How do you hold on to a protein surface that offers both backbone groups in need of hydrogen bonds and greasy side chains in need of cover? That is the problem at this site on GTP cyclohydrolase from Lacticaseibacillus sharpeae, where the edge of a β-strand runs into a helix, with polar and acidic residues nearby. Our binder is a 71-residue miniprotein. Every structure here is a model, and every effect on binding comes from computation rather than experiment.

The target sequence is: MKEAGLMFSANKNRYATFGVLTRTSGPIVDAIWAIIDQNLQGVFPLQNLLKFSLKNKDGQLQVVFSEKDLDGGLAVDLNFDYSTDFPDAVFAYDDGNVQTVLLESEMD

The starting binder is: MNKLQRLTVEHLRDEYGMDAEPVDPNDRSPYVATDEDGDEWDIRVKYRGGDPEKATPEDVENAAMAVRRRQ

This is the structural model for those sequences.
Amino acid sequence: MKEAGLMFSANKNRYATFGVLTRTSGPIVDAIWAIIDQNLQGVFPLQNLLKFSLKNKDGQLQVVFSEKDLDGGLAVDLNFDYSTDFPDAVFAYDDGNVQTVLLESEMD
Amino acid sequence: MNKLQRLTVEHLRDEYGMDAEPVDPNDRSPYVATDEDGDEWDIRVKYRGGDPEKATPEDVENAAMAVRRRQ
Repeated sequence: MKEAGLMFSANKNRYATFGVLTRTSGPIVDAIWAIIDQNLQGVFPLQNLLKFSLKNKDGQLQVVFSEKDLDGGLAVDLNFDYSTDFPDAVFAYDDGNVQTVLLESEMD
Repeated sequence: MNKLQRLTVEHLRDEYGMDAEPVDPNDRSPYVATDEDGDEWDIRVKYRGGDPEKATPEDVENAAMAVRRRQ
């Protein structure tokens, strides 16, 4: 059995949009990549587009992973203060060449 | 550099303090840049439209720009 076409392999170049960086931060983007590498890879059948909802949990940031057609997900409590500037979600997209964290409005 | 590239470089400098140049003068993207701290970046730009020779600042403002720190 082969795992041809594994999405979000960590050996690809990883980008974040200015939109994401402005509304969140570099450390939050780093945490998103760490969740993918440490908590999602090998656990969920990752597709090209991953959703990370940014929730306010008692003033702290909680990140909730989901993807299309997947029942279930994962919630991760992060050591960042929650900010009302955060978008409702950020997305990670793997185009087969590079991987990018971006806003919903930046997906077209 | 075509007009779209020139406007993009000006935008990166003016808004983000990045000194950028296109990797290939014949391609709209990607760019390499150095920020004010001396850190180097790869920049990919996805334009929504715009004629490279008749571009406007709006064409750059509407683009999605993504960055990756080099080392």

The binder lays its fourth strand along the target's strand, with backbone hydrogen bonds from its Val67 to the target's Ala16 and from its Met65 to the target's Phe18. Those binder residues, together with Leu12, Tyr16 and Met18, surround the Phe18 ring. The binder's Asp42, Arg44, Ala66 and Arg68 meet the target's Tyr15. Further along, its Ala64 and Arg48 reach the target's C-terminal end.

Each mutation is in the binder, and each variant is compared with the baseline, the best design up to that point.

We begin with Tyr16Pro and Val67Phe together. Tyr16, in the first helix, touches the target's Phe18, as does Val67 from the paired strand. In the prediction, the pair appears to impair binding severely. No reliable bound arrangement emerges, so there are no new contacts to read. Proline could disrupt the helix and phenylalanine could crowd the interface, but we cannot divide the blame.

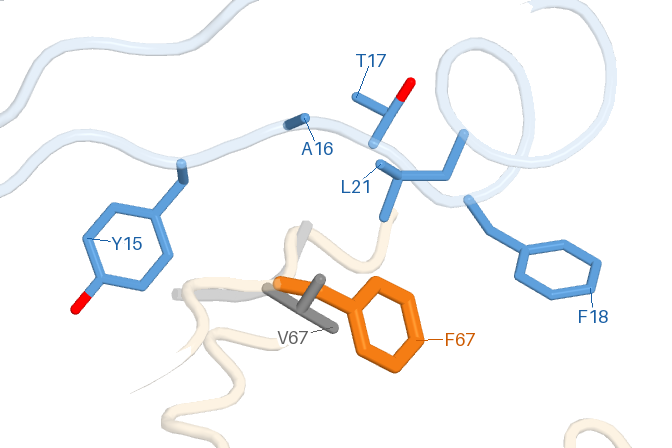
Val67Phe beside target residues Tyr15 to Phe18 and Leu21, with the old side chain in gray, the new one in orange and the target's residues in blue. Dashes in these pictures mark polar contacts in a single prediction; only those that persist from model to model count as bonds in the text.

Now take Val67Ile alone, at that same position between the target's Ala16 and Phe18. The mutant is expected to bind less avidly than the baseline. Isoleucine keeps the valine's contacts and reaches the target's Leu21, while the binder's Ala64 loses touch with the target's Glu106. Perhaps the extra carbon shifts the strand a little. An added contact need not be a gain.

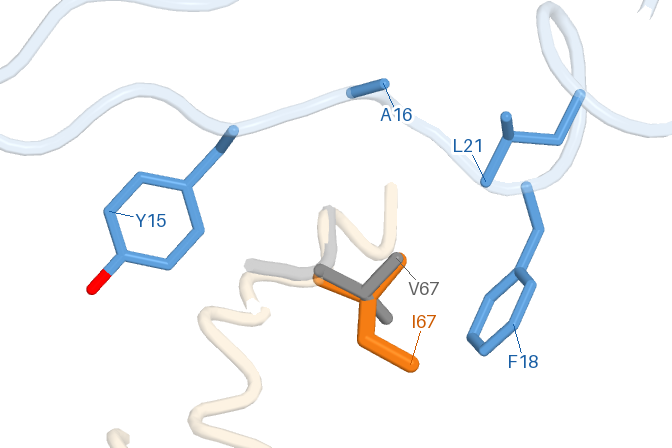
Val67Ile with the target's Tyr15, Ala16, Phe18 and Leu21.

Thr8Ile and Glu10Arg change residues of the first helix that have no consistent contact with the target. Relative to the baseline, they make a better predicted binder, and both are carried forward. Neither new side chain engages the target, and the binder's Arg48 actually loses its hydrogen bond to the backbone of the target's Ser105. The contacts do not explain the gain.

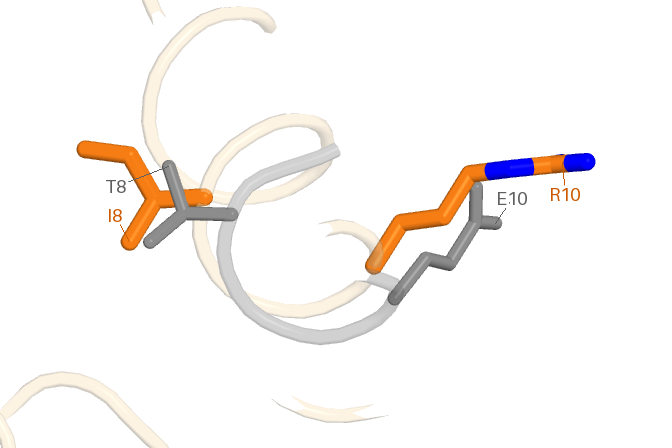
Thr8Ile and Glu10Arg, with no target residue close enough to draw.

Tyr16Val puts a small, branched side chain in place of the ring that lies against the target's Phe18. It greatly weakens modelled binding. Valine still touches Phe18, but the binder's Met18 no longer does, and a salt bridge that the current baseline makes from binder Arg44 to target Asp95 disappears. Valine is probably too small to support this cluster, and its branching also suits a helix poorly.

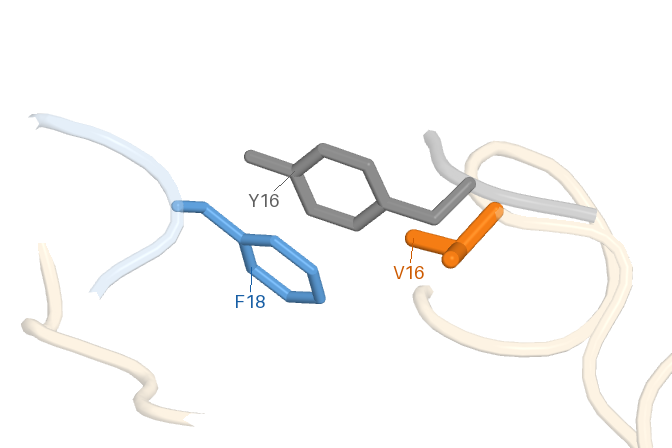
Tyr16Val next to the target's Phe18.

That brings us to Arg44Asn, in the third strand. Besides pairing with Asp95, the arginine lies along the target's Tyr15 and Val98. The mutation appears to impair predicted binding. Asparagine retains only the Tyr15 contact, presumably because it lacks the reach for Val98 and the charge for Asp95.

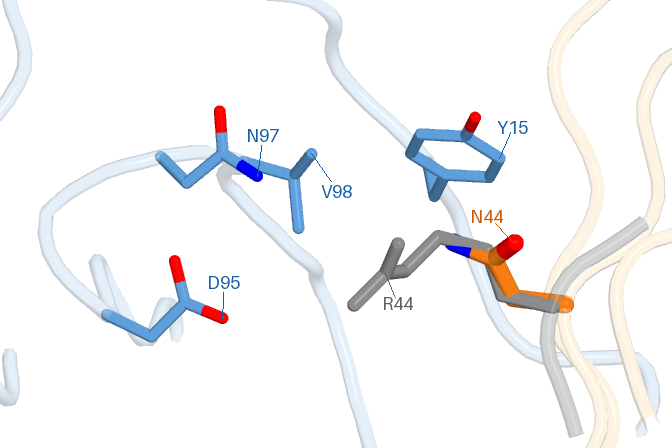
Arg44Asn with the target's Tyr15, Asp95, Asn97 and Val98.

Ile8Thr restores the original residue at a position that stays clear of the target, leaving Arg10 in place. By calculation, this mutant should bind less avidly than the baseline. Threonine makes no lasting contact either. So Ile8 itself contributes, possibly by stabilizing the binder's helix or core, while the value of Arg10 remains unsettled.

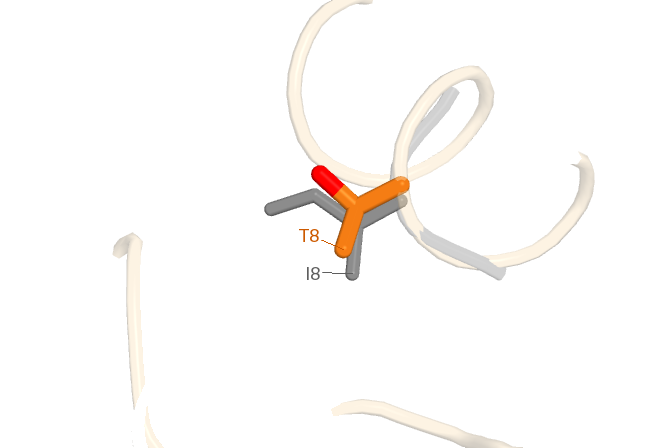
Ile8Thr, with no target residue near enough to show.

Consider Val67Asp with Arg68Met. Val67 meets the target's Ala16 and Phe18, while Arg68 hydrogen-bonds to its Asn13 and rests against Asn13, Arg14 and Tyr15. Together, the mutations make a far poorer predicted binder, and the model finds no convincing complex. Burying a carboxylate beside Phe18 is likely to be costly, although the loss of the arginine may share responsibility.

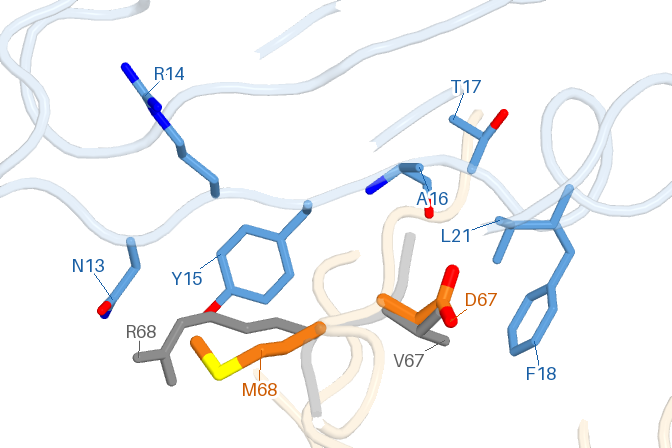
Val67Asp and Arg68Met along target residues Asn13 to Phe18 and Leu21.

Asp39Asn removes a negative charge from a third-strand residue with no regular partner on the target. It leaves computed binding about as it is. The asparagine finds no partner either, so this charge seems to matter little. We keep Asp39.

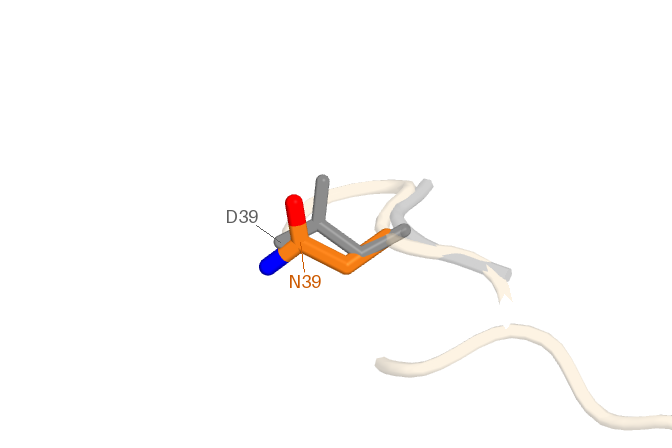
Asp39Asn, with no target residue within drawing range.

Pro30Glu sits in the second strand, where the proline is likewise out of contact with the target. It appears to improve binding in the model, and it joins the baseline. Glutamate makes no steady contact, but elsewhere the binder's Arg48 regains its hydrogen bond to Ser105, and its Arg44 loses the salt bridge to Asp95. Replacing proline may relax the binder's sheet, though the contacts offer no direct explanation.

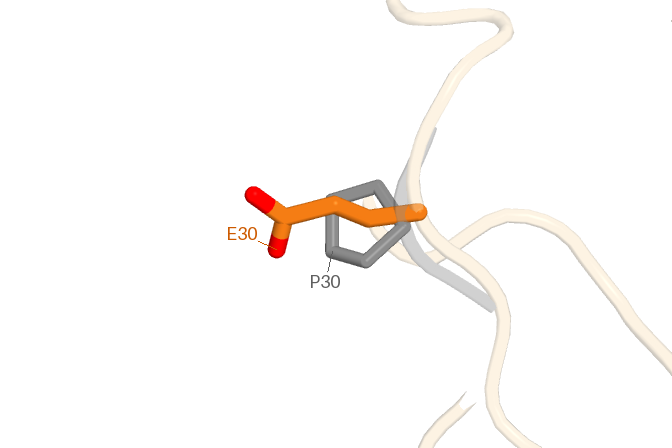
Pro30Glu, with no target residue close enough to appear.

Asp39Asn comes up again, now alongside Glu30, with the aspartate still away from the interface. The mutant is predicted to bind much as the baseline does. Once more the asparagine engages nothing on the target, and Asp39 stays.

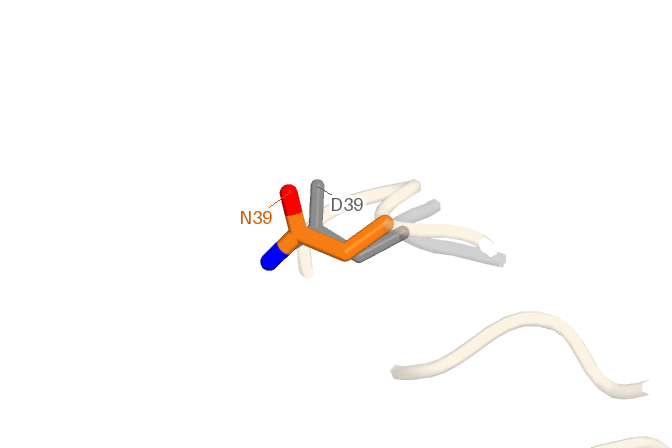
Asp39Asn in the binder carrying Glu30, with no target residue near enough to draw.

Tyr16His and Arg44Phe alter both aromatic contact regions at once: Tyr16 touches the target's Phe18, and Arg44 its Tyr15 and Val98. The combination makes a much poorer binder in the prediction, with no trustworthy placement on the target. Histidine is smaller and more polar than tyrosine, and phenylalanine lacks arginine's flexibility and charge. Either change, or both, could be responsible.

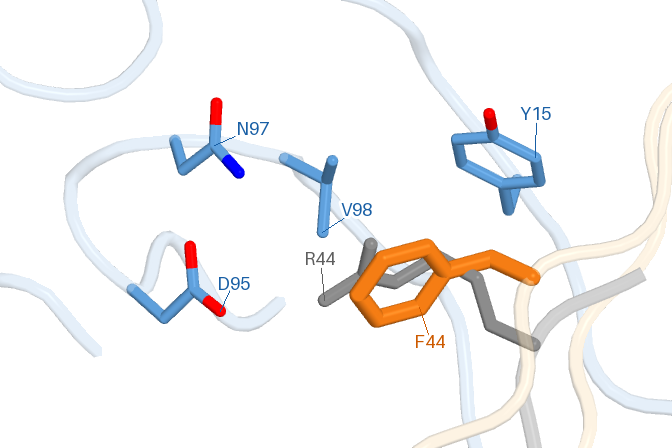
Arg44Phe with the target's Tyr15, Asp95, Asn97 and Val98.

Ala64Val enlarges a fourth-strand residue that touches the target's Glu106. It strengthens predicted binding and is carried forward. Valine keeps Glu106 and also reaches the target's Thr17, although a contact between binder Lys46 and target Asp108 is lost. The likely explanation is that valine fills spare room, with a β-branched shape that suits a strand.

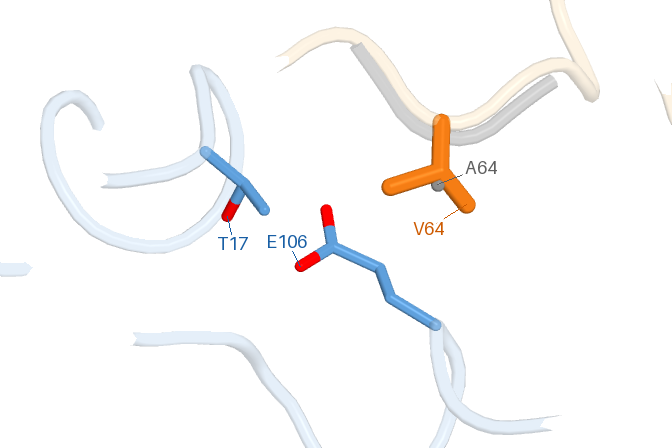
Ala64Val with the target's Thr17 and Glu106.

With Val64 in place, we return to Val67Ile, where the valine still meets the target's Ala16 and Phe18. This time it appears to have essentially no effect on computed binding. Isoleucine again adds Leu21, now with no loss elsewhere. Its cost seems to depend on the surrounding sequence, but it helps in neither setting, and Val67 stays.

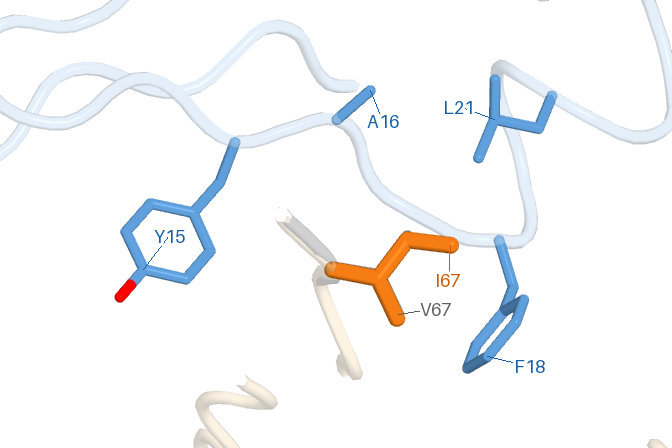
Val67Ile in the binder carrying Val64, with the target's Tyr15, Ala16, Phe18 and Leu21.

Arg68Glu reverses the charge of the residue that hydrogen-bonds to the target's Asn13 and lies along Asn13, Arg14 and Tyr15. We would expect this mutant, from the calculation, to bind less avidly than the baseline. Glutamate still touches those residues, but trades the Asn13 hydrogen bond for one to the backbone of Arg14. That seems an inadequate exchange, even though an acid beside Arg14 looks attractive on paper.

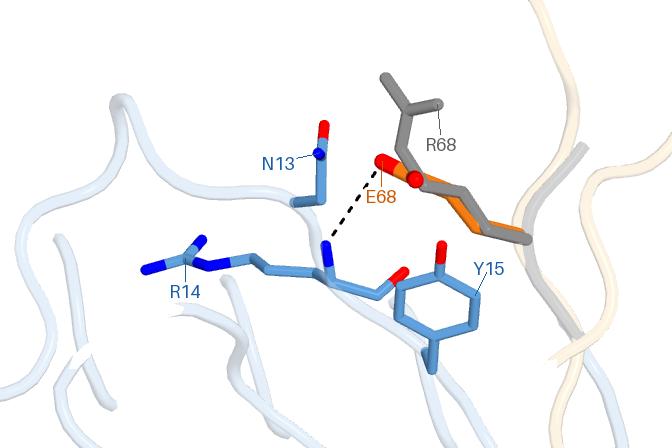
Arg68Glu with the target's Asn13, Arg14 and Tyr15.

Arg44Pro places proline in the third strand, where arginine covers the target's Tyr15 and Val98. Relative to the baseline, it makes a far poorer predicted binder. Proline keeps only Tyr15, and the interface rearranges. Naming the binder's residue first, Asp42 leaves Tyr15, Arg48 leaves Ser105, and Val64 moves from Thr17 to Phe18, while Trp41 meets Leu21 and Arg69 forms a salt bridge with Asp30. Proline has no backbone NH to offer a sheet, so it probably distorts the strand as well as removing arginine's reach.

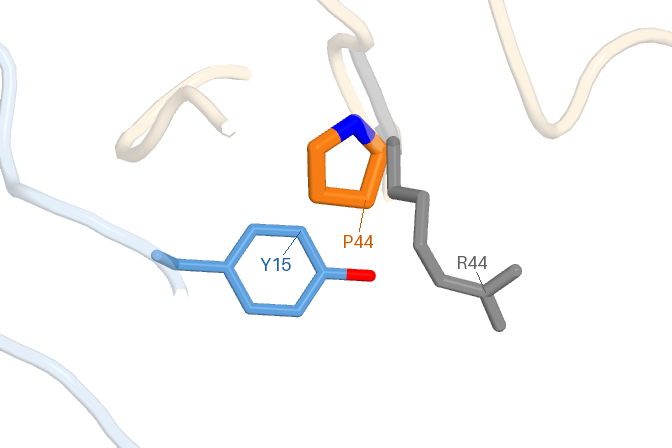
Arg44Pro beside the target's Tyr15, with the old binder laid onto the new pose.

Met65Lys and Val67Ala change the residues that pair with the target's backbone and flank its Phe18. Together they weaken modelled binding. The backbone hydrogen bonds and the Phe18 contacts survive, though binder Arg48 loses its bond to Ser105. A charged side chain and a smaller one plausibly give the ring poorer hydrophobic cover, but we cannot separate their effects.

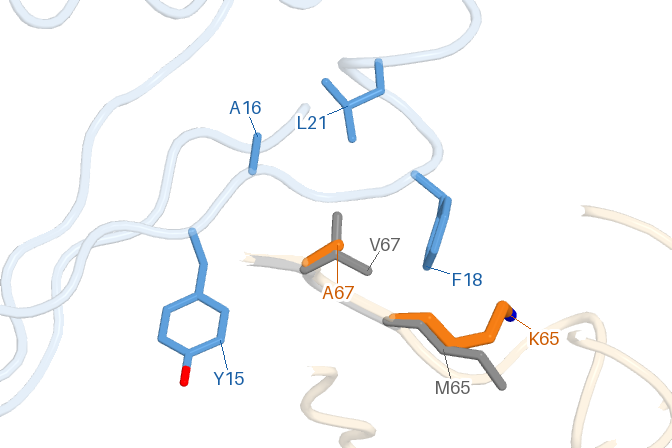
Met65Lys and Val67Ala with the target's Tyr15, Ala16, Phe18 and Leu21.

Val64Thr swaps a methyl for a hydroxyl on the side chain touching the target's Thr17 and Glu106. It appears to make little difference to predicted binding. Threonine keeps those contacts, while binder Arg48 shifts its hydrogen bond from the backbone of Ser105 to that of Glu106 and forms a salt bridge with Asp108. The branched shape seems to count for more than polarity here. Val64 remains.

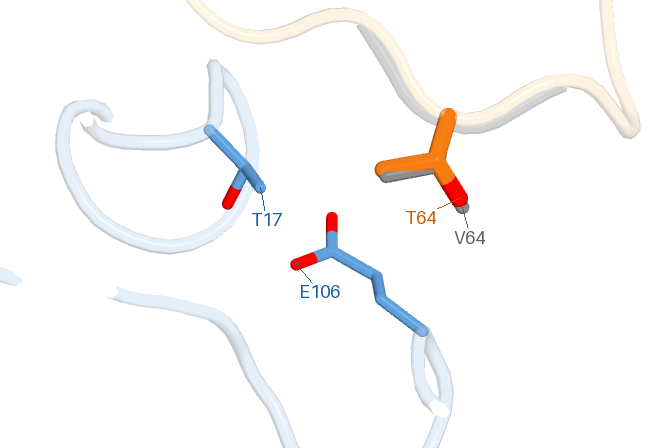
Val64Thr with the target's Thr17 and Glu106.

Tyr16Phe removes the hydroxyl from the ring that meets the target's Phe18. According to the model, the mutant should bind about as the baseline does. Phenylalanine preserves the contact. Set beside the valine result, this suggests that the large ring matters and the hydroxyl is dispensable. We keep Tyr16.

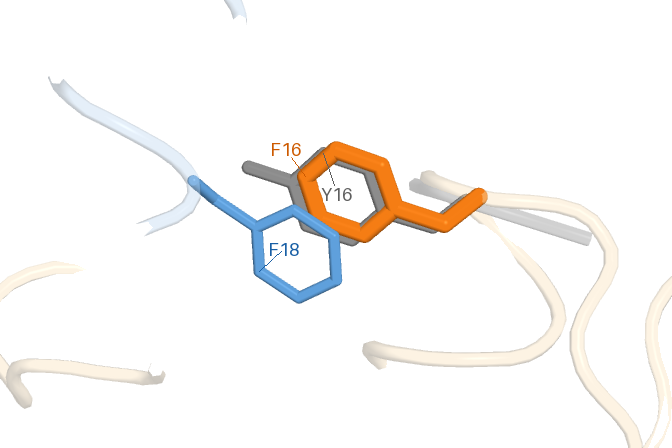
Tyr16Phe next to the target's Phe18.

Arg68Val shortens the side chain that spans the target's Asn13, Arg14 and Tyr15. Compared with the baseline, it makes a poorer predicted binder. Valine still touches Arg14 and Tyr15 but loses Asn13 altogether. Glutamate also gave up the Asn13 hydrogen bond, so that bond is a reasonable candidate for what arginine contributes.

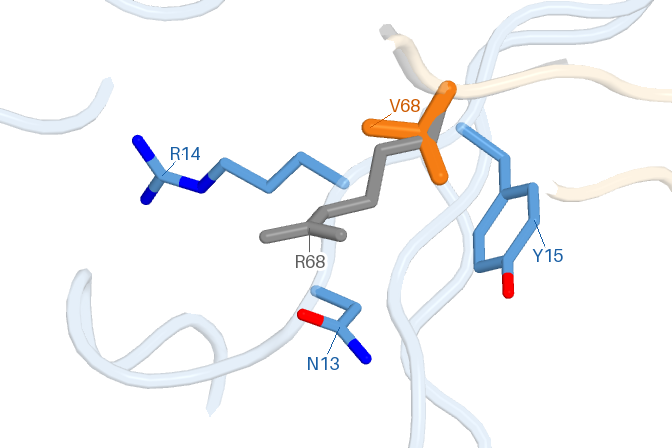
Arg68Val with the target's Asn13, Arg14 and Tyr15.

The best design overall carries Thr8Ile, Glu10Arg, Pro30Glu and Ala64Val. It is predicted to bind far better than the starting design, with a confidently modelled interface, although among the mutated residues only Val64 touches the target.

Its sequence is: MNKLQRLIVRHLRDEYGMDAEPVDPNDRSEYVATDEDGDEWDIRVKYRGGDPEKATPEDVENAVMAVRRRQ

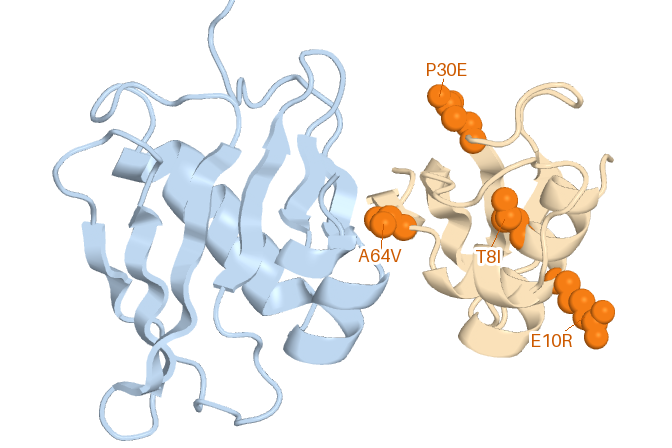
The final complex, with the target in pale blue, the binder in pale orange and the side chains that differ from the start as orange spheres.

So what does this target want? The predictions favor a binder strand that pairs through positions 65 and 67 with the backbone of the target's Phe18 and Ala16. They favor hydrophobic cover for Phe18, supplied here by the binder's Leu12, Met18 and Met65, with tyrosine or phenylalanine at 16 and valine at 67, where isoleucine is at best equivalent.

Around the target's Tyr15, they favor long arginines at binder positions 44 and 68, reaching the target's Val98 and Asn13 respectively. Against its Thr17 and Glu106, they favor a small β-branched residue, valine or threonine, at 64. Away from the interface, they prefer isoleucine at 8 and glutamate at 30, for reasons the contacts do not reveal.

They disfavor a small side chain at 16, shorter or acidic replacements for the arginines as tried here, and proline at 44. On the weaker evidence of paired mutations, they also warn against proline or histidine at 16, charge at 65 or 67, and a much larger or smaller residue at 67.